# Mutating a Minibinder Against Dihydrofolate Reductase

The target is dihydrofolate reductase from the Terrabacteria group.

Target sequence: MISLIWAQTKDGVIGKNNKLPWNIKEEMQHFINYTKGKTILMGRNTWDSLSVKPLPNRKNILITSRKLEKSYNDIELSNKLEDFLEKYKSIEEELVIIGGSQIYETALNYADRLIISVIKKDYQGDTFAPQFDKSLFKITKQMDFEEFEIYYYERY

Starting binder: NQEEEETAGLSFEQKLELVKRKKERLKVIRKEIIEANGGDEKNEMEVLLFKSTWEDVNAMERRIRRRHRAAQ

Modelled complex:
Amino acid sequence: MISLIWAQTKDGVIGKNNKLPWNIKEEMQHFINYTKGKTILMGRNTWDSLSVKPLPNRKNILITSRKLEKSYNDIELSNKLEDFLEKYKSIEEELVIIGGSQIYETALNYADRLIISVIKKDYQGDTFAPQFDKSLFKITKQMDFEEFEIYYYERY
Amino acid sequence: NQEEEETAGLSFEQKLELVKRKKERLKVIRKEIIEANGGDEKNEMEVLLFKSTWEDVNAMERRIRRRHRAAQ
């Protein structure tokens, strides 16, 4: 089971200067609650952007070929993203991909679920959500909050 | 279910003691996370991460107490 989770503006912005351009506590809480107790996978830029790392109560997988400056407990390092995608497409355990844009683009063809927050205010940025064929997915749930909406997509 | 496995065969008092131990463990882990990430006790991400797990243990306690009352 492979899920991609991200937050974007209406125009598809997911980042600016390796950070989120917004600070929305309820959206961060949604991310925390969705990923809790699961296996998460991320690229190096997303890892470097975390203010708390590794994320506790999760199995952290980091895709990078670059050396870490410090040793971390309870993380898995790899430079072979597709090995994880091939593994998790065939098992019930959920792999949650948390970014960034290049990881999303590669993983999108494997995704069973997309969990997408759409921020209501406009923000400028330099990093964008992947384009995906919406005809391949159905919306199974939608939630509306003051500052954002959450769309749950499942692959047909 | 992990909660059902952890509480299987325990008395009501033993289940409450398990909850107490989980809370103490979470406090220790929180201190370790804060220290490992620069010592900032006001980090918004850390605060939300802690609240999420703390609320899970509180919910577990509420289920234990509710089931005990229903069995009386």

Every structure and every verdict on binding here comes from computation, not from measurement.

## Ile29His

Q: With the starting binder as our reference, how is predicted binding affected by Ile29His?

A: Positively, and this mutant becomes the reference. Neither side chain at this helix 2 position holds a steady contact with the target, so the benefit may be indirect. Nearby, binder Ile33 shifts from target Pro56 to Val52, and binder Asn37 gains a hydrogen bond to the backbone of target Ser51.

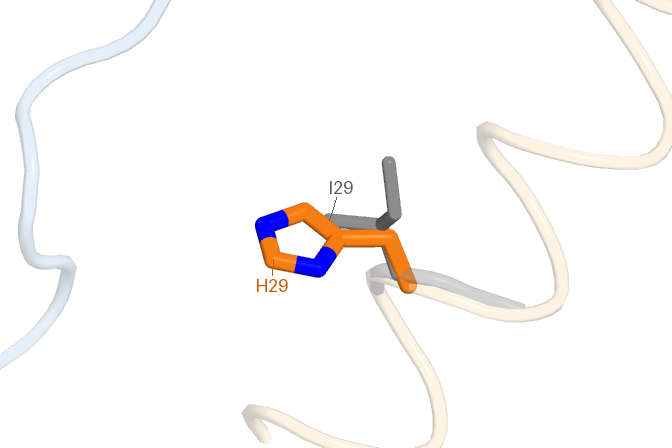
Ile29His, with the old side chain gray and the new one orange; target residues, blue in other close-ups, are too distant to appear. Only one of the repeated predictions is pictured each time, with dashes for its possible hydrogen bonds; the text follows the consensus of the predictions, so the two can differ.

## Val57Tyr

Q: Is the Val57Tyr mutant predicted to bind less or more avidly than the reference?

A: More avidly, so we carry it forward. Valine, on helix 3, has no lasting partner, whereas the longer tyrosine reaches target Asn57 and packs against it. Binder Leu26 and His29 also settle onto target Pro56 and Pro54, respectively, suggesting a better fit along that loop.

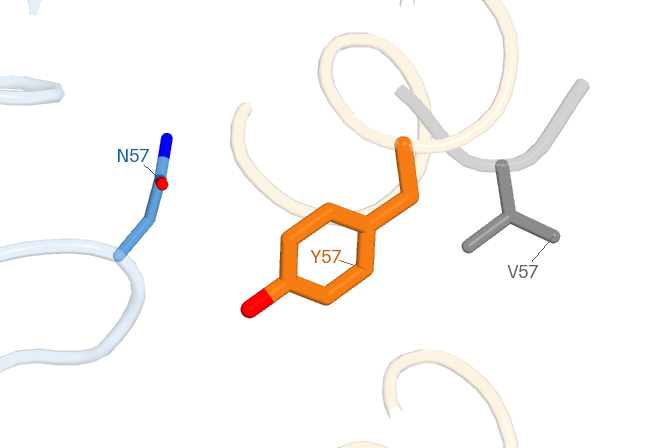
Val57Tyr beside target Asn57.

## Glu44Asp + Thr53Lys

Q: Is modelled binding better after Glu44Asp + Thr53Lys, or not?

A: No, it's far worse. On helix 3, Asp44 adds a salt bridge to target Lys25 and a hydrogen bond to Asn23, while binder Lys53 leaves target Pro56 to hydrogen-bond with Asn57. Binder Leu26 and His29 lose their proline contacts too. The lost packing may outweigh the new polar bonds, though we cannot blame either mutation alone.

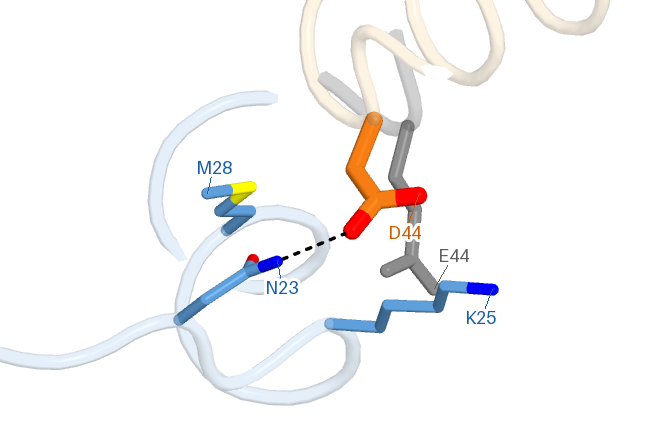
Glu44Asp with target Asn23, Lys25 and Met28.

## Thr53Leu

Q: What does Thr53Leu do to predicted binding?

A: It weakens it greatly. The binder's threonine rests against target Pro56, and with leucine no reliable bound arrangement emerges. There are no new contacts to interpret, but a larger side chain may simply lack room.

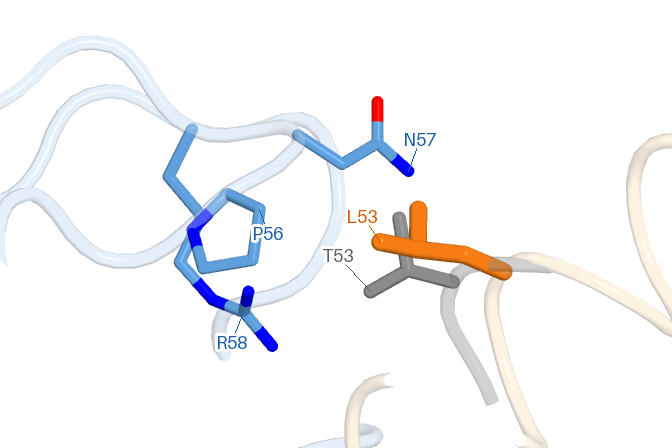
Thr53Leu with target Pro56, Asn57 and Arg58.

## Leu26Phe + Leu49Val

Q: Should we expect Leu26Phe + Leu49Val to bind less or more avidly?

A: Far less avidly, by prediction. In the reference, Leu26 on helix 2 touches target Pro56, and Leu49 on helix 3 lies against target Ile32, Val52 and Pro56. The mutant cannot be placed with confidence. Enlarging one leucine while shortening the other may spoil the hydrophobic fit, but their effects cannot be separated.

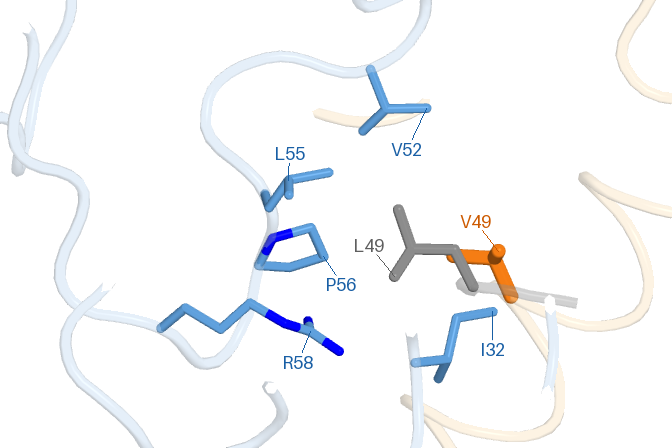
Leu49Val, overlaid on the reference pose, with target Ile32, Val52, Leu55, Pro56 and Arg58.

## Glu44His

Q: Does Glu44His improve computed binding, or not?

A: No, it's much worse. Glutamate lies against target Lys25, whereas histidine rests on target Met28, and binder His29 loses touch with target Pro54. Removing a negative charge beside a lysine plausibly hurts, although keeping that charge is not enough in the earlier Asp44 double mutant.

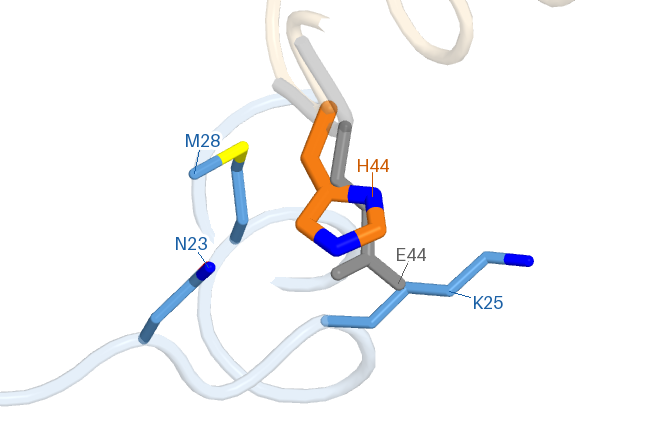
Glu44His with target Asn23, Lys25 and Met28.

## Thr53Phe

Q: How is predicted binding affected by Thr53Phe?

A: Very negatively. An aromatic ring replaces the small side chain that meets target Pro56, and the model finds no trustworthy pose. Lysine, leucine and phenylalanine are all larger than threonine, so crowding would fit all three results.

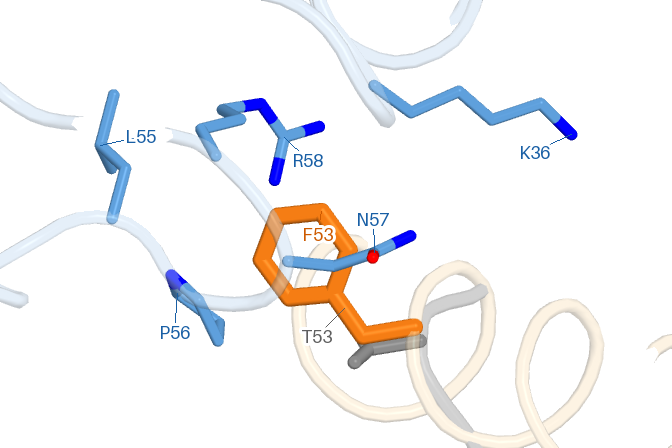
Thr53Phe, overlaid on the reference pose, with target Lys36 and Leu55 through Arg58.

## Ser52Tyr

Q: Can you tell me whether Ser52Tyr is modelled to bind less or more avidly?

A: Far less avidly. On helix 3, serine only grazes target Ile32 and Lys36. Tyrosine packs against target Gln29 and Ile32 and hydrogen-bonds to the glutamine, while binder Asp56 loses its hydrogen bond to target Asn57. The ring may nudge the helix aside, but the contacts do not clearly explain so large a drop.

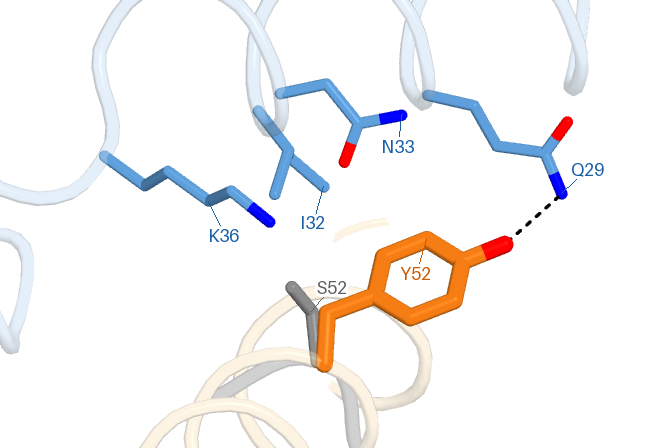
Ser52Tyr with target Gln29, Ile32, Asn33 and Lys36.

## Gln2Glu

Q: Is predicted binding better after Gln2Glu, or not?

A: No, it's far worse. Glutamine, on helix 1, brushes target Gly37, Lys38, Thr39 and Lys59, while glutamate brushes only Gly37. Binder Glu46 also lets go of target Ser51. An acid might seem suited to nearby lysines, and such light contacts leave the size of the penalty unexplained.

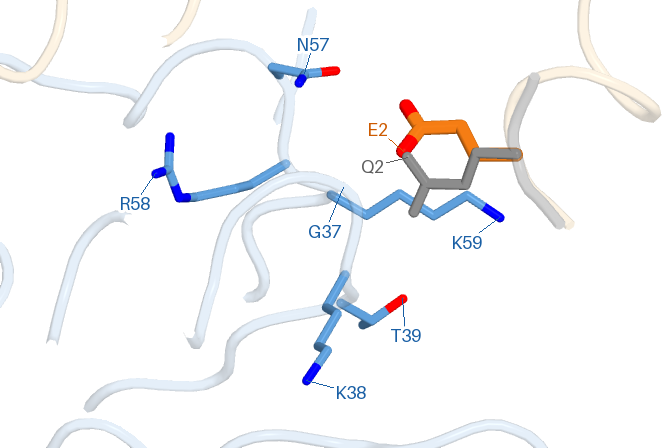
Gln2Glu with target Gly37 through Thr39 and Asn57 through Lys59.

## Leu49Phe

Q: How does computed binding respond to Leu49Phe?

A: It falls sharply. The ring keeps target Ile32 but trades Val52 and Pro56 for Met28, Phe31, Leu55 and Arg58. Meanwhile binder Met45 loses target Phe31 and Ile32, and binder Glu46 loses its hydrogen bond to target Ser51. In this setting, the ring seems to gain contacts at its neighbors' expense.

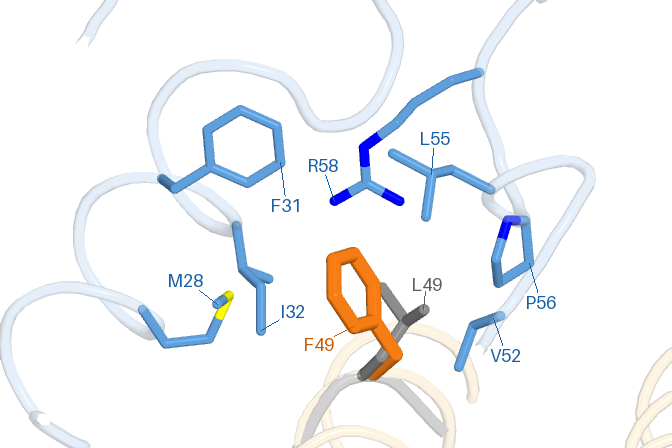
Leu49Phe among target Met28, Phe31, Ile32, Val52, Leu55, Pro56 and Arg58.

## Ile33Thr + Glu46Ile

Q: Is Ile33Thr + Glu46Ile predicted to bind less or more avidly than the reference?

A: Far more avidly, and both mutations join the reference. Position 33 on helix 2 and position 46 on helix 3 both stay against target Val52, though Ile46 gives up glutamate's hydrogen bond to target Ser51. Binder His29 and Asn37 gain hydrogen bonds to the target backbone at Pro54 and Ser51, respectively. Isoleucine plausibly suits a valine neighbor better than a charged group does, but neither mutation is tested alone.

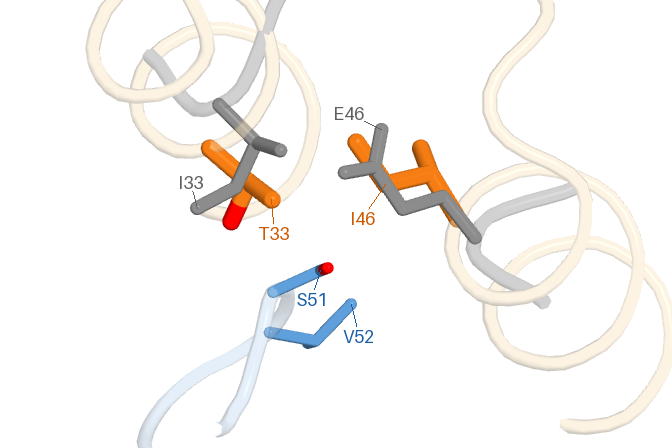
Ile33Thr + Glu46Ile with target Ser51 and Val52.

## Phe50Leu + Tyr57Leu

Q: Is modelled binding better after Phe50Leu + Tyr57Leu, or not?

A: No, it's much worse. On helix 3, Phe50 leans on target Val52 and Tyr57 on target Asn57. In their place, Leu50 merely skims target Pro56 and Leu57 finds no steady partner. Binder His29 also loses contacts with the loop. The leucines probably lack the reach of the rings, though either could account for most of the loss.

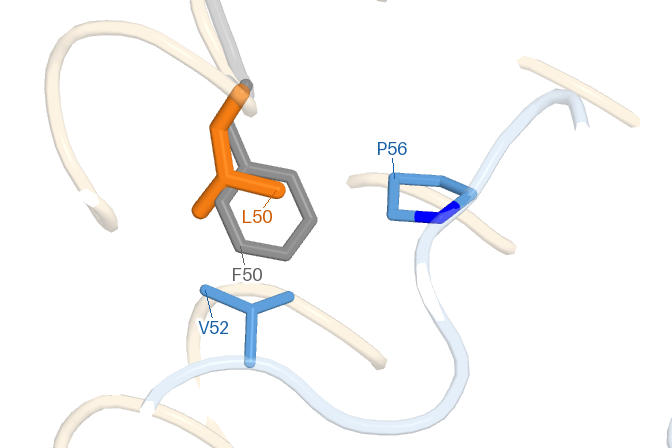
Phe50Leu with target Val52 and Pro56.

## Asn37Tyr

Q: How is predicted binding affected by Asn37Tyr?

A: Negatively. Both side chains reach target Ser51 from helix 2, but only asparagine hydrogen-bonds to its backbone. A short amide is well suited to an exposed loop backbone, and losing that bond is the likely cost.

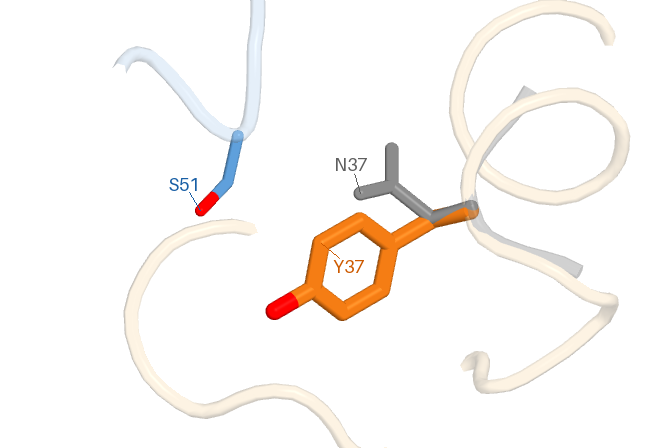
Asn37Tyr beside target Ser51.

## Leu49Gln + Phe50Val

Q: Does Leu49Gln + Phe50Val bind less or more avidly in the model?

A: Less avidly. Gln49 keeps target Ile32 and Val52 and adds a hydrogen bond to Arg58, but loses Pro56. Binder Val50 no longer reaches target Val52. The new polar bond apparently fails to repay the pair's lost hydrophobic packing.

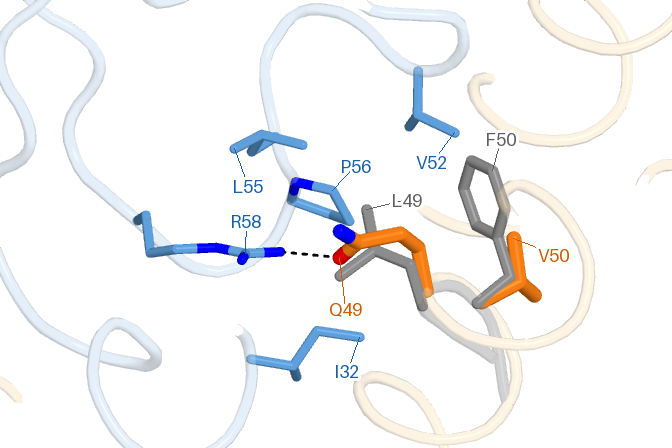
Leu49Gln + Phe50Val with target Ile32, Val52, Leu55, Pro56 and Arg58.

## Leu49Phe + Phe50Met

Q: Is computed binding better after Leu49Phe + Phe50Met, or not?

A: Not better, but about the same, so the reference stays. Phe49 again leaves target Val52 and reaches Met28, Phe31, Leu55 and Arg58, this time keeping Pro56. Binder Met50 touches the target only lightly, and binder Met45 moves over to target Leu50, Ser51 and Val52. The ring's cost evidently depends on its surroundings: flexible Met50, or the Thr33 and Ile46 now present, may help accommodate it.

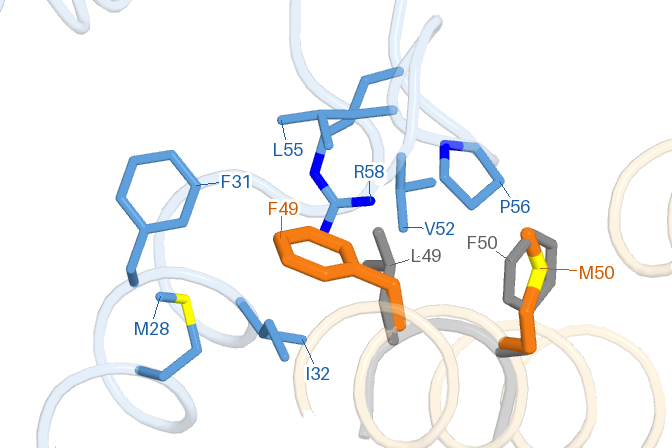
Leu49Phe + Phe50Met among target Met28, Phe31, Ile32, Val52, Leu55, Pro56 and Arg58.

## Leu49Ile

Q: How is predicted binding affected by Leu49Ile?

A: It isn't, really, and we keep leucine. Isoleucine retains target Ile32, Val52 and Pro56 and adds Leu55 and Arg58. A hydrophobic side chain of equal size seems to do the same job, with no evident reward for the extra contacts.

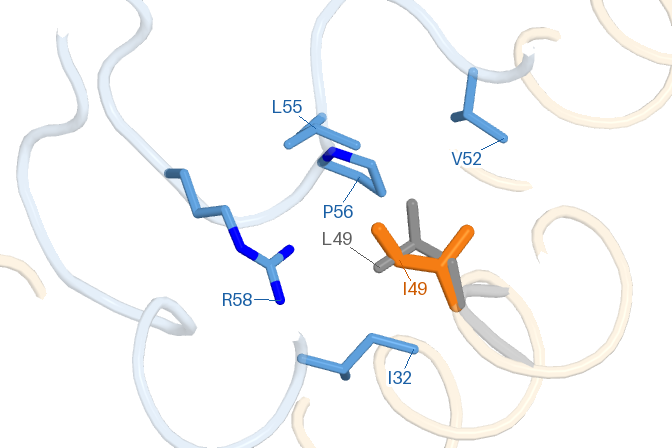
Leu49Ile with target Ile32, Val52, Leu55, Pro56 and Arg58.

## What this target wants from a binder

The best design carries Ile29His + Ile33Thr + Glu46Ile + Val57Tyr. Its interface is confidently modelled, and its predicted binding is far better than that of the starting binder.

Final sequence: NQEEEETAGLSFEQKLELVKRKKERLKVHRKETIEANGGDEKNEMIVLLFKSTWEDYNAMERRIRRRHRAAQ

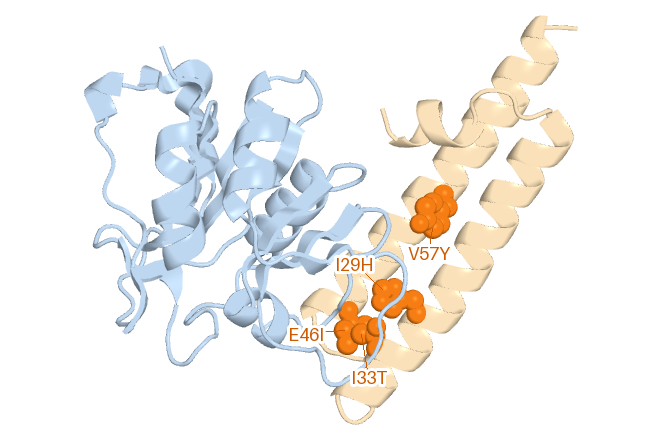
The final complex, with the target pale blue, the binder pale orange and side chains that differ from the start as orange spheres.

The predictions favor a close fit along the target loop from Ser51 to Asn57. Binder Thr33, Ile46 and Phe50 gather around target Val52, binder Leu26 and Thr53 meet target Pro56, and a long aromatic side chain, Tyr57, reaches target Asn57. Binder His29 and Asn37 supply polar groups that hydrogen-bond to the loop's backbone.

Toward the target helix bearing Met28 and Ile32, they favor leucine or isoleucine at binder position 49, alongside hydrophobic Met45 and Leu48. Acidic residues flank this patch: binder Glu44 hydrogen-bonds to target Asn23, and binder Asp56 forms a salt bridge with target Lys36.

On the binder, the predictions argue against bulk at positions 52 and 53, tyrosine at 37, histidine at 44, glutamate at 2 and removing the rings at 50 and 57 together. Phenylalanine at 49 is tolerated in only one of the two settings tried. Above all, they favor judging a side chain by the whole interface, since new contacts often come at the price of existing ones.